# A minibinder against diamine acetyltransferase 1

A phenylalanine marked the site on diamine acetyltransferase 1, lying near the end of a leucine-rich strand, beside a glycine-rich loop and the helix that follows it. A 68-residue minibinder was modelled against this surface and altered in steps, each a set of swaps made on the current lead and compared with it. All structures and binding outcomes were computed predictions, and none was measured.

Target sequence: MAKFVIRPATAADCSDILRLIKELAKYEYMEEQVMLTEKDLLEDGFGEHPFYHCLVAEVPKEHLTPEGHSIVGFAMYYFTYDPWIGKLLYLEDFFVMSDYRGFGIGSEILKKLSQVCLGV

Starting binder: RSARLDLDSGETQTAVLESDDPSQDYRLVAVPLGVDHRGRRQYLLELTNPDGQEVYIVMNLAPGQEIQ

In silico complex, binder last:
């Protein structure tokens, strides 16, 4: 299996993140309801007070999508507080493109989120 | 065995998130919380790392999505 990397998103990833948000919404037959723009992602996630955090799954150039993309999965999350549990990571969107499933990308994203929760 | 969850079932699911080194496996329990306004199934995940530390994540997944 090709090596992939789970890493924090940067501002340069916003177009790929929006693409994947729309792909996930398409599987839900809700693509037309995505009002979020690339500008919104940039301002809301990479400004002075981020509203969300995002991990991306990046594949090497040998495994680009047919369209030439290297970002094939994402996890969008934020921290909230639950009065019965305490600090809680809320994973709003979690998606791996279907052709890239079965290689452990989803598992590695969840492991990374566990590390984020624990501060490591 | 791979971490494969049938998230359309609406039932509590368990899985092992396998690592190349089995001593680095994570354990996952996904407890269904219902369906949100957007129709996505919502789960409370309890992830346990190799050292036995537990974290809690709320996860929203589209119907038919799998974790692998």
């Amino acid at each position: 299996m090709a090596k992939f990397v789970i890493r924090p998103a940067t501002a340069a990833d916003c177009s790929d993140i929006l693409r994947l948000i729309k792909e996930l919404a398409k599987y839900e037959y809700m693509e037309e309801q995505v009002m979020l723009t690339e500008k919104d992602l940039l301002e809301d996630g990479f400004g002075e007070h981020p509203f969300y955090h995002c991990l991306v799954a990046e594949v090497p150039k040998e495994h680009l999508t047919p369209e030439g993309h290297s970002i094939v999965g994402f996890a969008m999350y934020y921290f909230t507080y639950d009065p019965w549990i305490g600090k809680l990571l809320y994973l709003e969107d979690f998606f791996v493109m279907s052709d890239y499933r079965g290689f452990g990308i989803g598992s590695e994203i969840l492991k990374k989120l566990s590390q984020v929760c624990l501060g490591v | 065995r791979s971490a494969r969850l049938d998230l359309d079932s609406g039932e509590t699911q368990t899985a092992v998130l396998e690592s190349d080194d089995p001593s680095q496996d994570y354990r996952l329990v996904a407890v269904p919380l219902g369906v949100d306004h957007r129709g996505r199934r919502q789960y409370l995940l309890e992830l346990t790392n190799p050292d036995g530390q537990e974290v809690y994540i709320v996860m929203n997944l589209a119907p038919g999505q799998e974790i692998q």

Residues numbered above 68 belong to the target, and lower numbers belong to the binder unless marked otherwise. At the start, the binder's fourth strand paired with the backbone of target L89 and L91, and M59 and I67 rested on the phenylalanine, F94. L17, Y26, L47 and V55 lay along the target helix from S107 to L118, while the binder's terminal Q68 reached the loop leading into it.

## The helix face and the neighboring strand

Step 1, V55Y/N60F, was strongly disfavored by the calculation. In the fourth strand, V55 had fitted against target S114, C117 and L118, and tyrosine no longer reached C117. F60 leaned on Y90 but lacked the backbone hydrogen bond that N60 had made to L91. Q42 and Q53 also lost contacts, although R38 gained a salt bridge to target E28. The added rings may have been too bulky for this closely fitted strand.

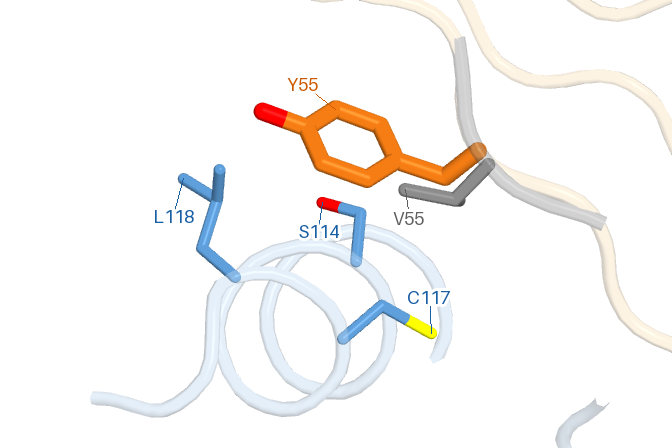
V55Y beside target S114, C117 and L118, with the old side chain gray, the new one orange and target residues blue. Throughout, dashed lines are the polar contacts of just the one model drawn; some don't hold up in repeat predictions, and the text doesn't count them.

Step 2 introduced E18K/L28D, which the calculation also disfavored heavily. The backbone of loop residue E18 had bonded to target K111, and L28, in the second strand, had grazed L110. The variant could not be placed reliably, so its contacts were unknown. A positive charge near K111 and a carboxylate near nonpolar L110 were both plausible liabilities.

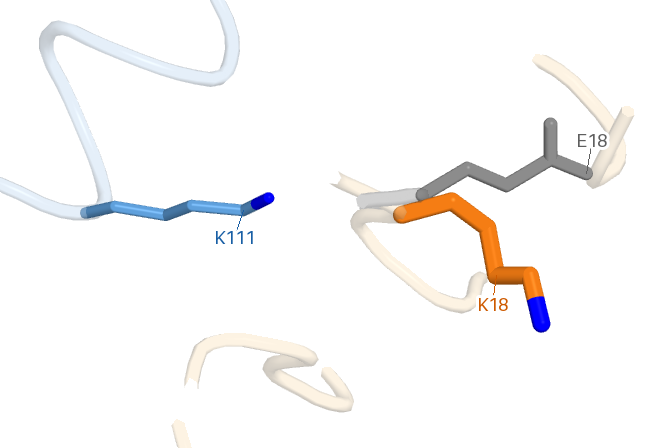
E18K with target K111.

Q42Y/L61V/Q68I, in step 3, was neither favored nor disfavored. Y42 gave up the hydrogen bond to target Y90, and V61 lost a marginal contact with F94. I68 rested on S107 in place of glutamine's hydrogen bonds to G102 and G104 through G106. Those polar contacts apparently added little, or were offset by changes such as a new contact between I57 and L113.

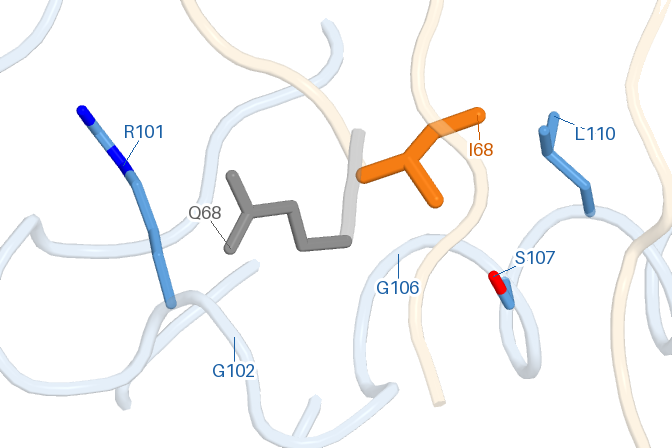
Q68I among target R101, G102, G106, S107 and L110.

The calculation was indifferent to R38N/M59F/L61F in step 4. F59 covered target L91 and F94 as methionine had, suggesting that this hydrophobic patch accepted more than one shape. R38 and L61 had only skimmed the target, and their replacements made no lasting contact.

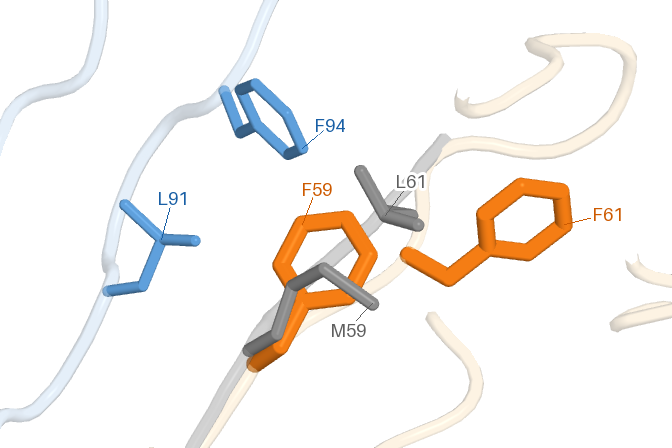
M59F and L61F with target L91 and F94.

In step 5, E18D/Y26L/N49L was disfavored. D18 kept the backbone bond to target K111, but neighboring S19 lost its own bond to that lysine. Y26 had spanned K111 and S114 from the second strand, whereas leucine reached only K111. L49 settled on L118 as Q53 left it, and L47 came away from L110. Thinner coverage of the helix may have outweighed the gains.

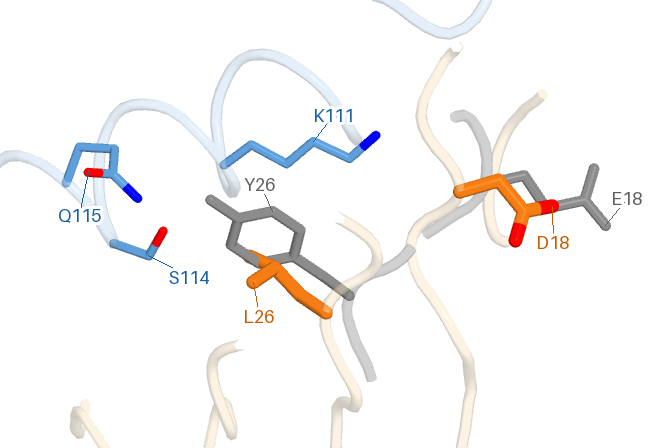
Y26L and E18D near target K111, S114 and Q115.

Step 6, L28I/I57M, came out level with the current lead. I28 stayed at the fringe of target L110. In the fourth strand, M57 kept L89 and exchanged L91 for L113, apparently an even trade of nonpolar surface.

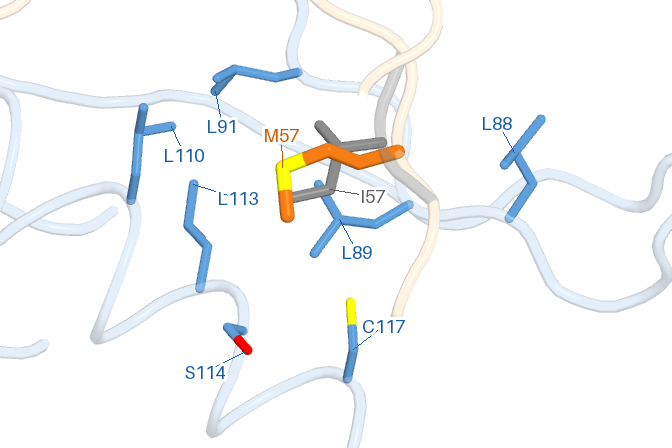
I57M amid target L89, L91, L113 and their neighbors.

With L47W/I57W/M59F, step 7 was sharply disfavored. The original side chains had formed a hydrophobic layer over target L89, L91, F94, L110 and S114, and no dependable arrangement emerged for the variant. Because M59F had been tolerated in step 4, crowding by one or both tryptophans was the likelier cause.

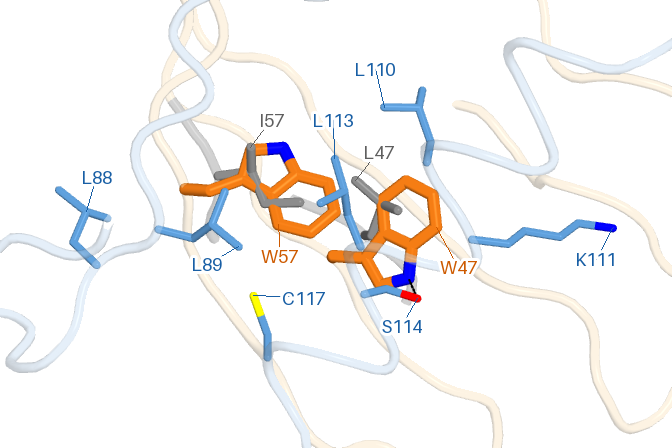
I57W and L47W with target L89, L110, L113, S114 and nearby residues.

## The strand edge and the glycine-rich loop

Step 8 made the swaps S9P/R27T/V58I, and the calculation showed no preference. Binder positions 9 and 27 had no stable contact before or after. I58 preserved valine's packing on target L88 and Y90 and its backbone pairing with L89 and L91, as expected of another β-branched residue suited to a strand. The starting design remained the current lead.

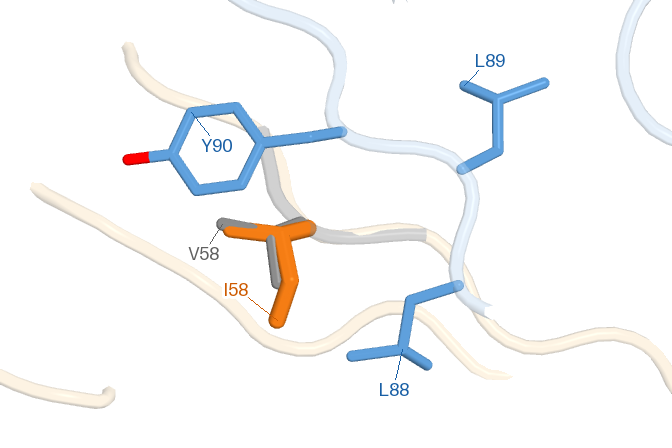
V58I against target L88, L89 and Y90.

Step 9, L28M/V35T/Q68D, was favored by the calculation and became the current lead. M28 still only brushed target L110, and T35 stayed off the interface. The visible change was at the terminus, where D68 bonded to the backbone of G102, F103, G104 and G106, and through its own backbone to S107, while I67 slipped off F94 and G106. A carboxylate suits the free backbone NH groups at the start of a helix, making Q68D the likeliest contributor, although it was not tested alone.

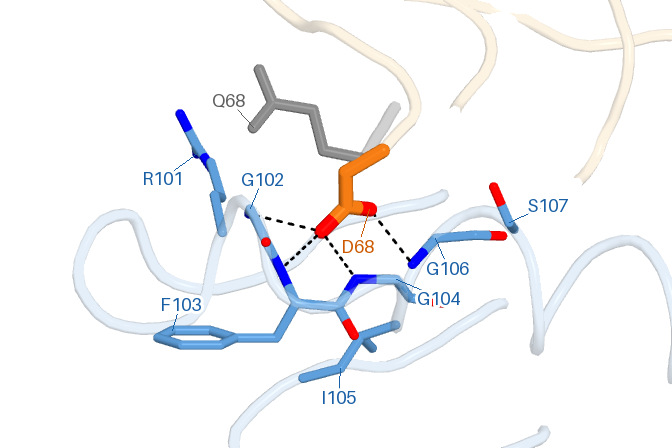
Q68D beside target residues R101 through S107.

E54K/Y56F/N60I left the calculated standing about the same in step 10. Position 54 was peripheral. F56 lost the packing on target I85 and the backbone bond to L89 that Y56 made in the current lead. I60, however, lay against Y90 and E92 and paired with L91, replacing asparagine's bond to the E92 backbone. Gains at one end of the strand may have balanced losses at the other, and the swaps were not kept.

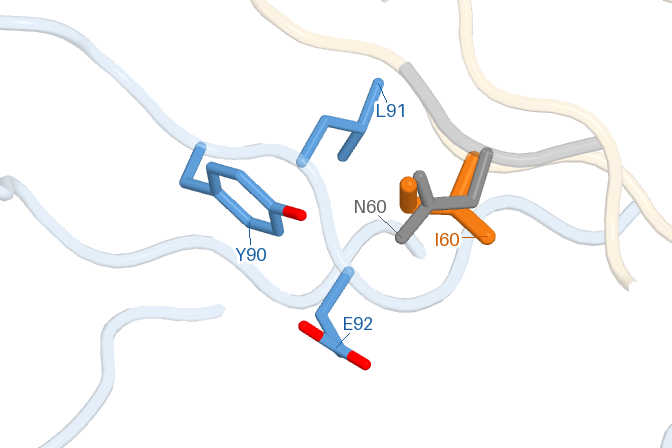
N60I with target Y90, L91 and E92.

The calculation disfavored T35R/V58E/D68Q in step 11. R35 found no steady partner. E58 retained the strand pairing but put a charge against target L88 and Y90, and nearby Y56 lost its hold on I85 and L89. Q68 still reached the loop, without aspartate's bonds to F103, G104 and S107. Either the charged strand or the neutral side chain at 68 could have been responsible.

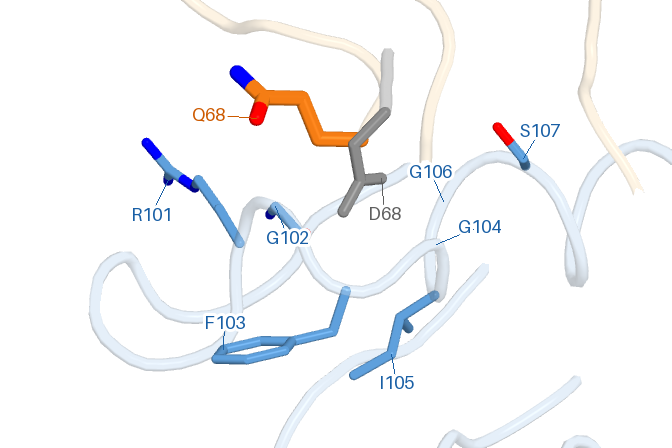
D68Q along target R101 through S107.

Step 12, R38A/R40L/D68K, was likewise disfavored. R38 had been marginal, but R40, in the third strand, had formed a salt bridge with target D93 and bonded to the E92 backbone. Leucine could do neither and only grazed target E28. K68 touched G102 with none of aspartate's hydrogen bonds, and its positive charge was probably a poor match for the start of a helix.

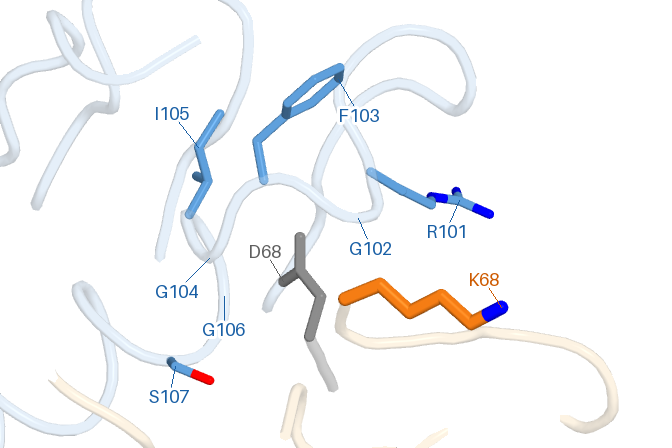
D68K next to target R101 through S107.

## The hydrophobic surface between helix and strand

L17E/M28V/L47Y, in step 13, was disfavored by a wide margin. From the first strand, L17 had covered target S107, L110 and K111, whereas glutamate made no stable contact. V28 lost its light touch on L110, and Y47 kept only S114. The bonds from E18 and S19 to K111 also disappeared. Although M59 now reached L110, the pattern suggested that this side of the binder had lifted from the helix.

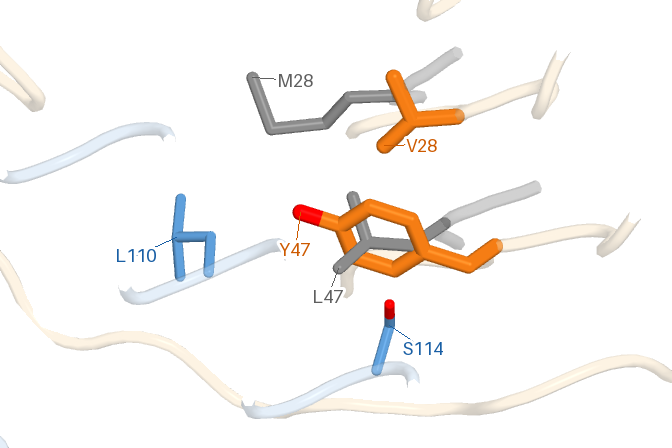
L47Y and M28V with target L110 and S114.

For step 14, M59V/P63L/Q65F, the calculation was neutral, and the current lead stood. The smaller V59 still met target L91 and F94. L63 kept the bond to target Y27, which ran through the binder's backbone. F65 replaced a hydrogen bond to the F94 backbone with packing on that residue, seemingly a fair exchange.

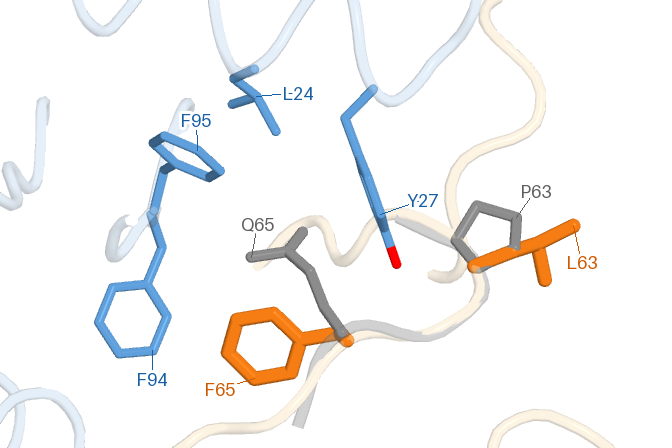
Q65F and P63L near target L24, Y27, F94 and F95.

Step 15 brought in A3L/M59I, which the calculation favored, and both swaps were carried forward. L3 just reached target S107, while I59 occupied the same L91 and F94 patch as methionine. N60 gained a bond to the L91 backbone, G64 and Q65 gained backbone bonds to target Y27, and D68 rearranged its loop contacts. Isoleucine may have steadied the strand while filling more space than valine, but its effect could not be separated from that of A3L.

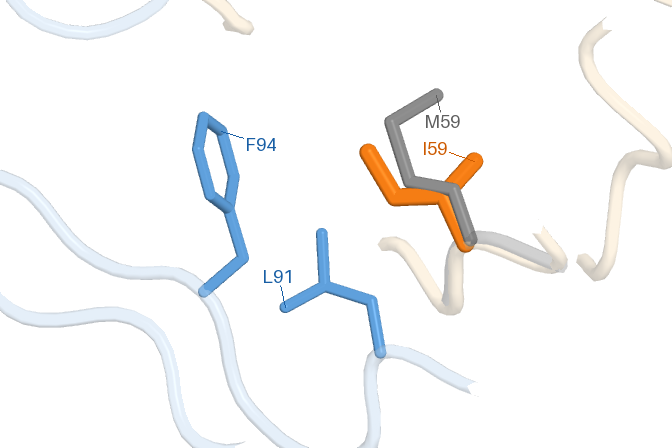
M59I against target L91 and F94.

## The binder's third strand and the far end of the helix

The calculation strongly disfavored Q42V/Q53S in step 16. V42 could not reproduce glutamine's hydrogen bond to target Y90, and the short S53 scarcely reached L118. L45 and L47 left L110 and Y56 lost its pairing with L89, despite new polar contacts at S114 and Q115. Losing the Y90 bond had been tolerated in step 3, so the wider loosening seemed the better explanation.

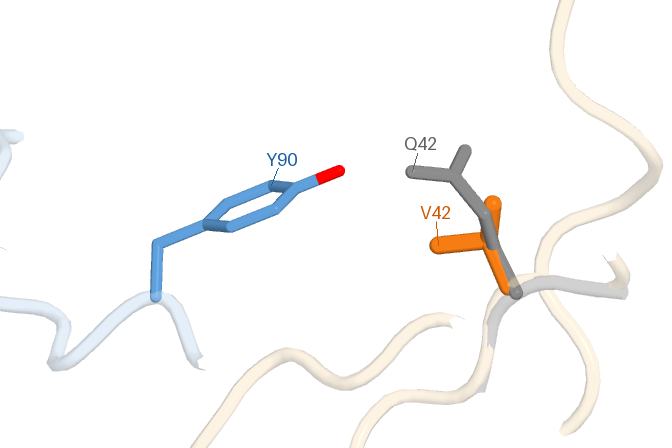
Q42V beside target Y90.

Step 17, S9I/L47I/Q53R, was disfavored relative to the current lead. I9 stayed clear of the interface, and R53 maintained the contact with target L118. L47 had sat firmly on L110, but isoleucine, which branches closer to the backbone, only skimmed L110 and S114. That change of shape was a plausible cause.

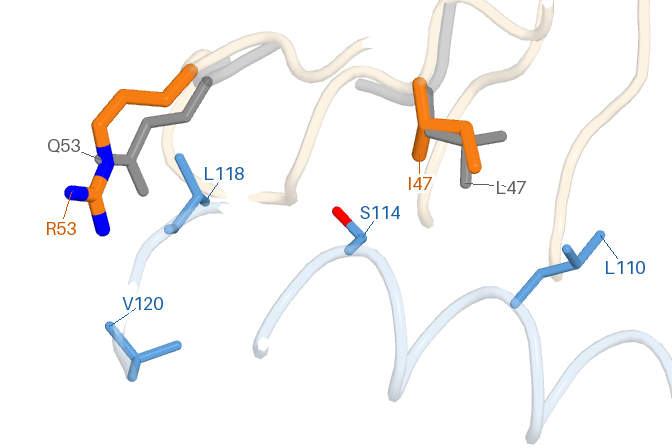
L47I and Q53R with target L110, S114, L118 and V120.

D20E/L47I/Q53R followed in step 18 and was disfavored too. Loop position 20 had no stable contact with either acid. R53 again lay on target L118 and I47 again fell short of L110, while D68 lost its bonds to S107. The repeated result pointed toward the shared swaps.

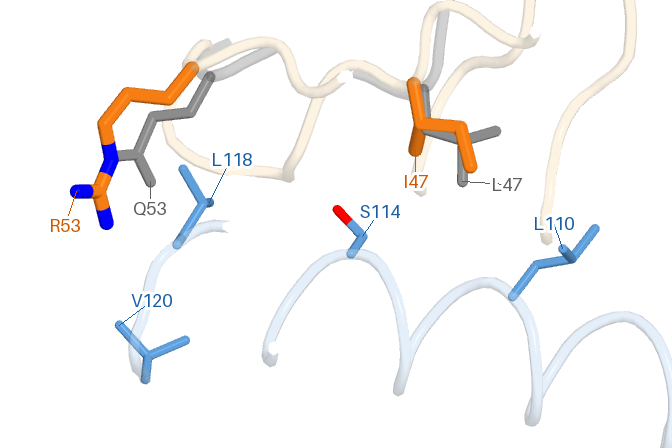
L47I and Q53R in the D20E variant, near target L110, S114, L118 and V120.

In step 19, the calculation disfavored V31R/H37R/L47I. Neither arginine engaged the target, nor had the residues they replaced. I47 once more made only glancing contact with L110 and S114, and G64 and Q65 lost their bonds to target Y27. With Q53 unchanged here, L47I was the common factor in steps 17 to 19, though it was never tested alone.

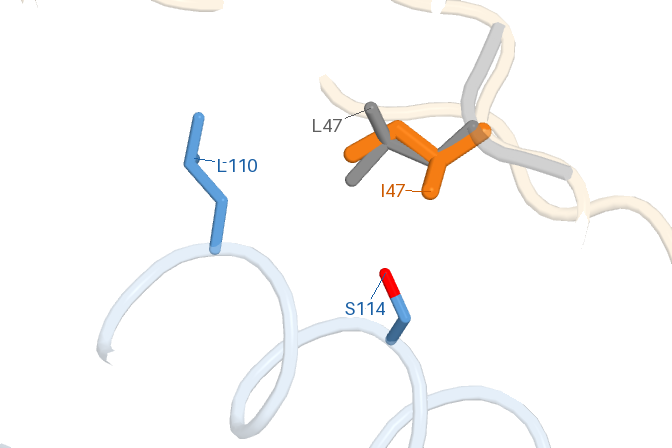
L47I beside target L110 and S114.

## The interface as a whole

The best design was that of step 15, carrying A3L/L28M/V35T/M59I/Q68D. The calculation favored it strongly over the start, and its interface was predicted with confidence.

Final binder: RSLRLDLDSGETQTAVLESDDPSQDYRMVAVPLGTDHRGRRQYLLELTNPDGQEVYIVINLAPGQEID

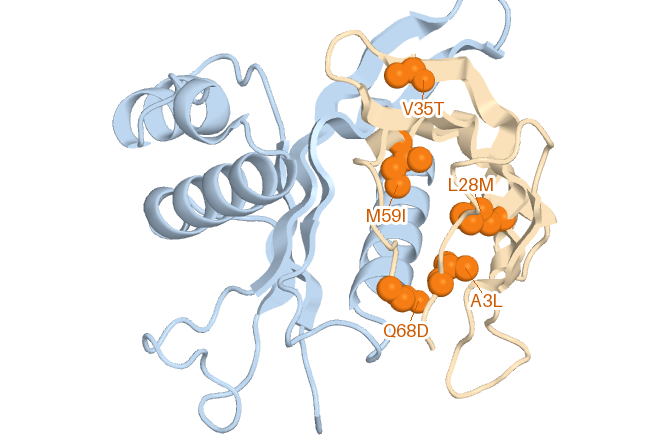
The final complex, with the target pale blue, the binder pale orange and side chains that differ from the start as orange spheres.

The predictions favored a binder that paired its fourth strand with target L89 and L91, using moderately sized nonpolar side chains at 55 and 57 to 59. Position 59 accepted several hydrophobic shapes against L91 and F94, with isoleucine in the best design. Along the helix, they favored keeping leucines at 17 and 47 on L110, tyrosine at 26 across K111 and S114, and a side chain at 53 long enough to reach L118. The preferred charges were arginine at 40, opposite D93, and aspartate at 68, at the start of the helix.

Disfavored designs carried large rings at 47, 55 or 57, isoleucine at 47, acids at 17, 28 or 58, lysine at 68, or shortened side chains at both 42 and 53. Because swaps always came in groups, these single-position preferences remained inferences, with the most repeated support for leucine at 47 and aspartate at 68.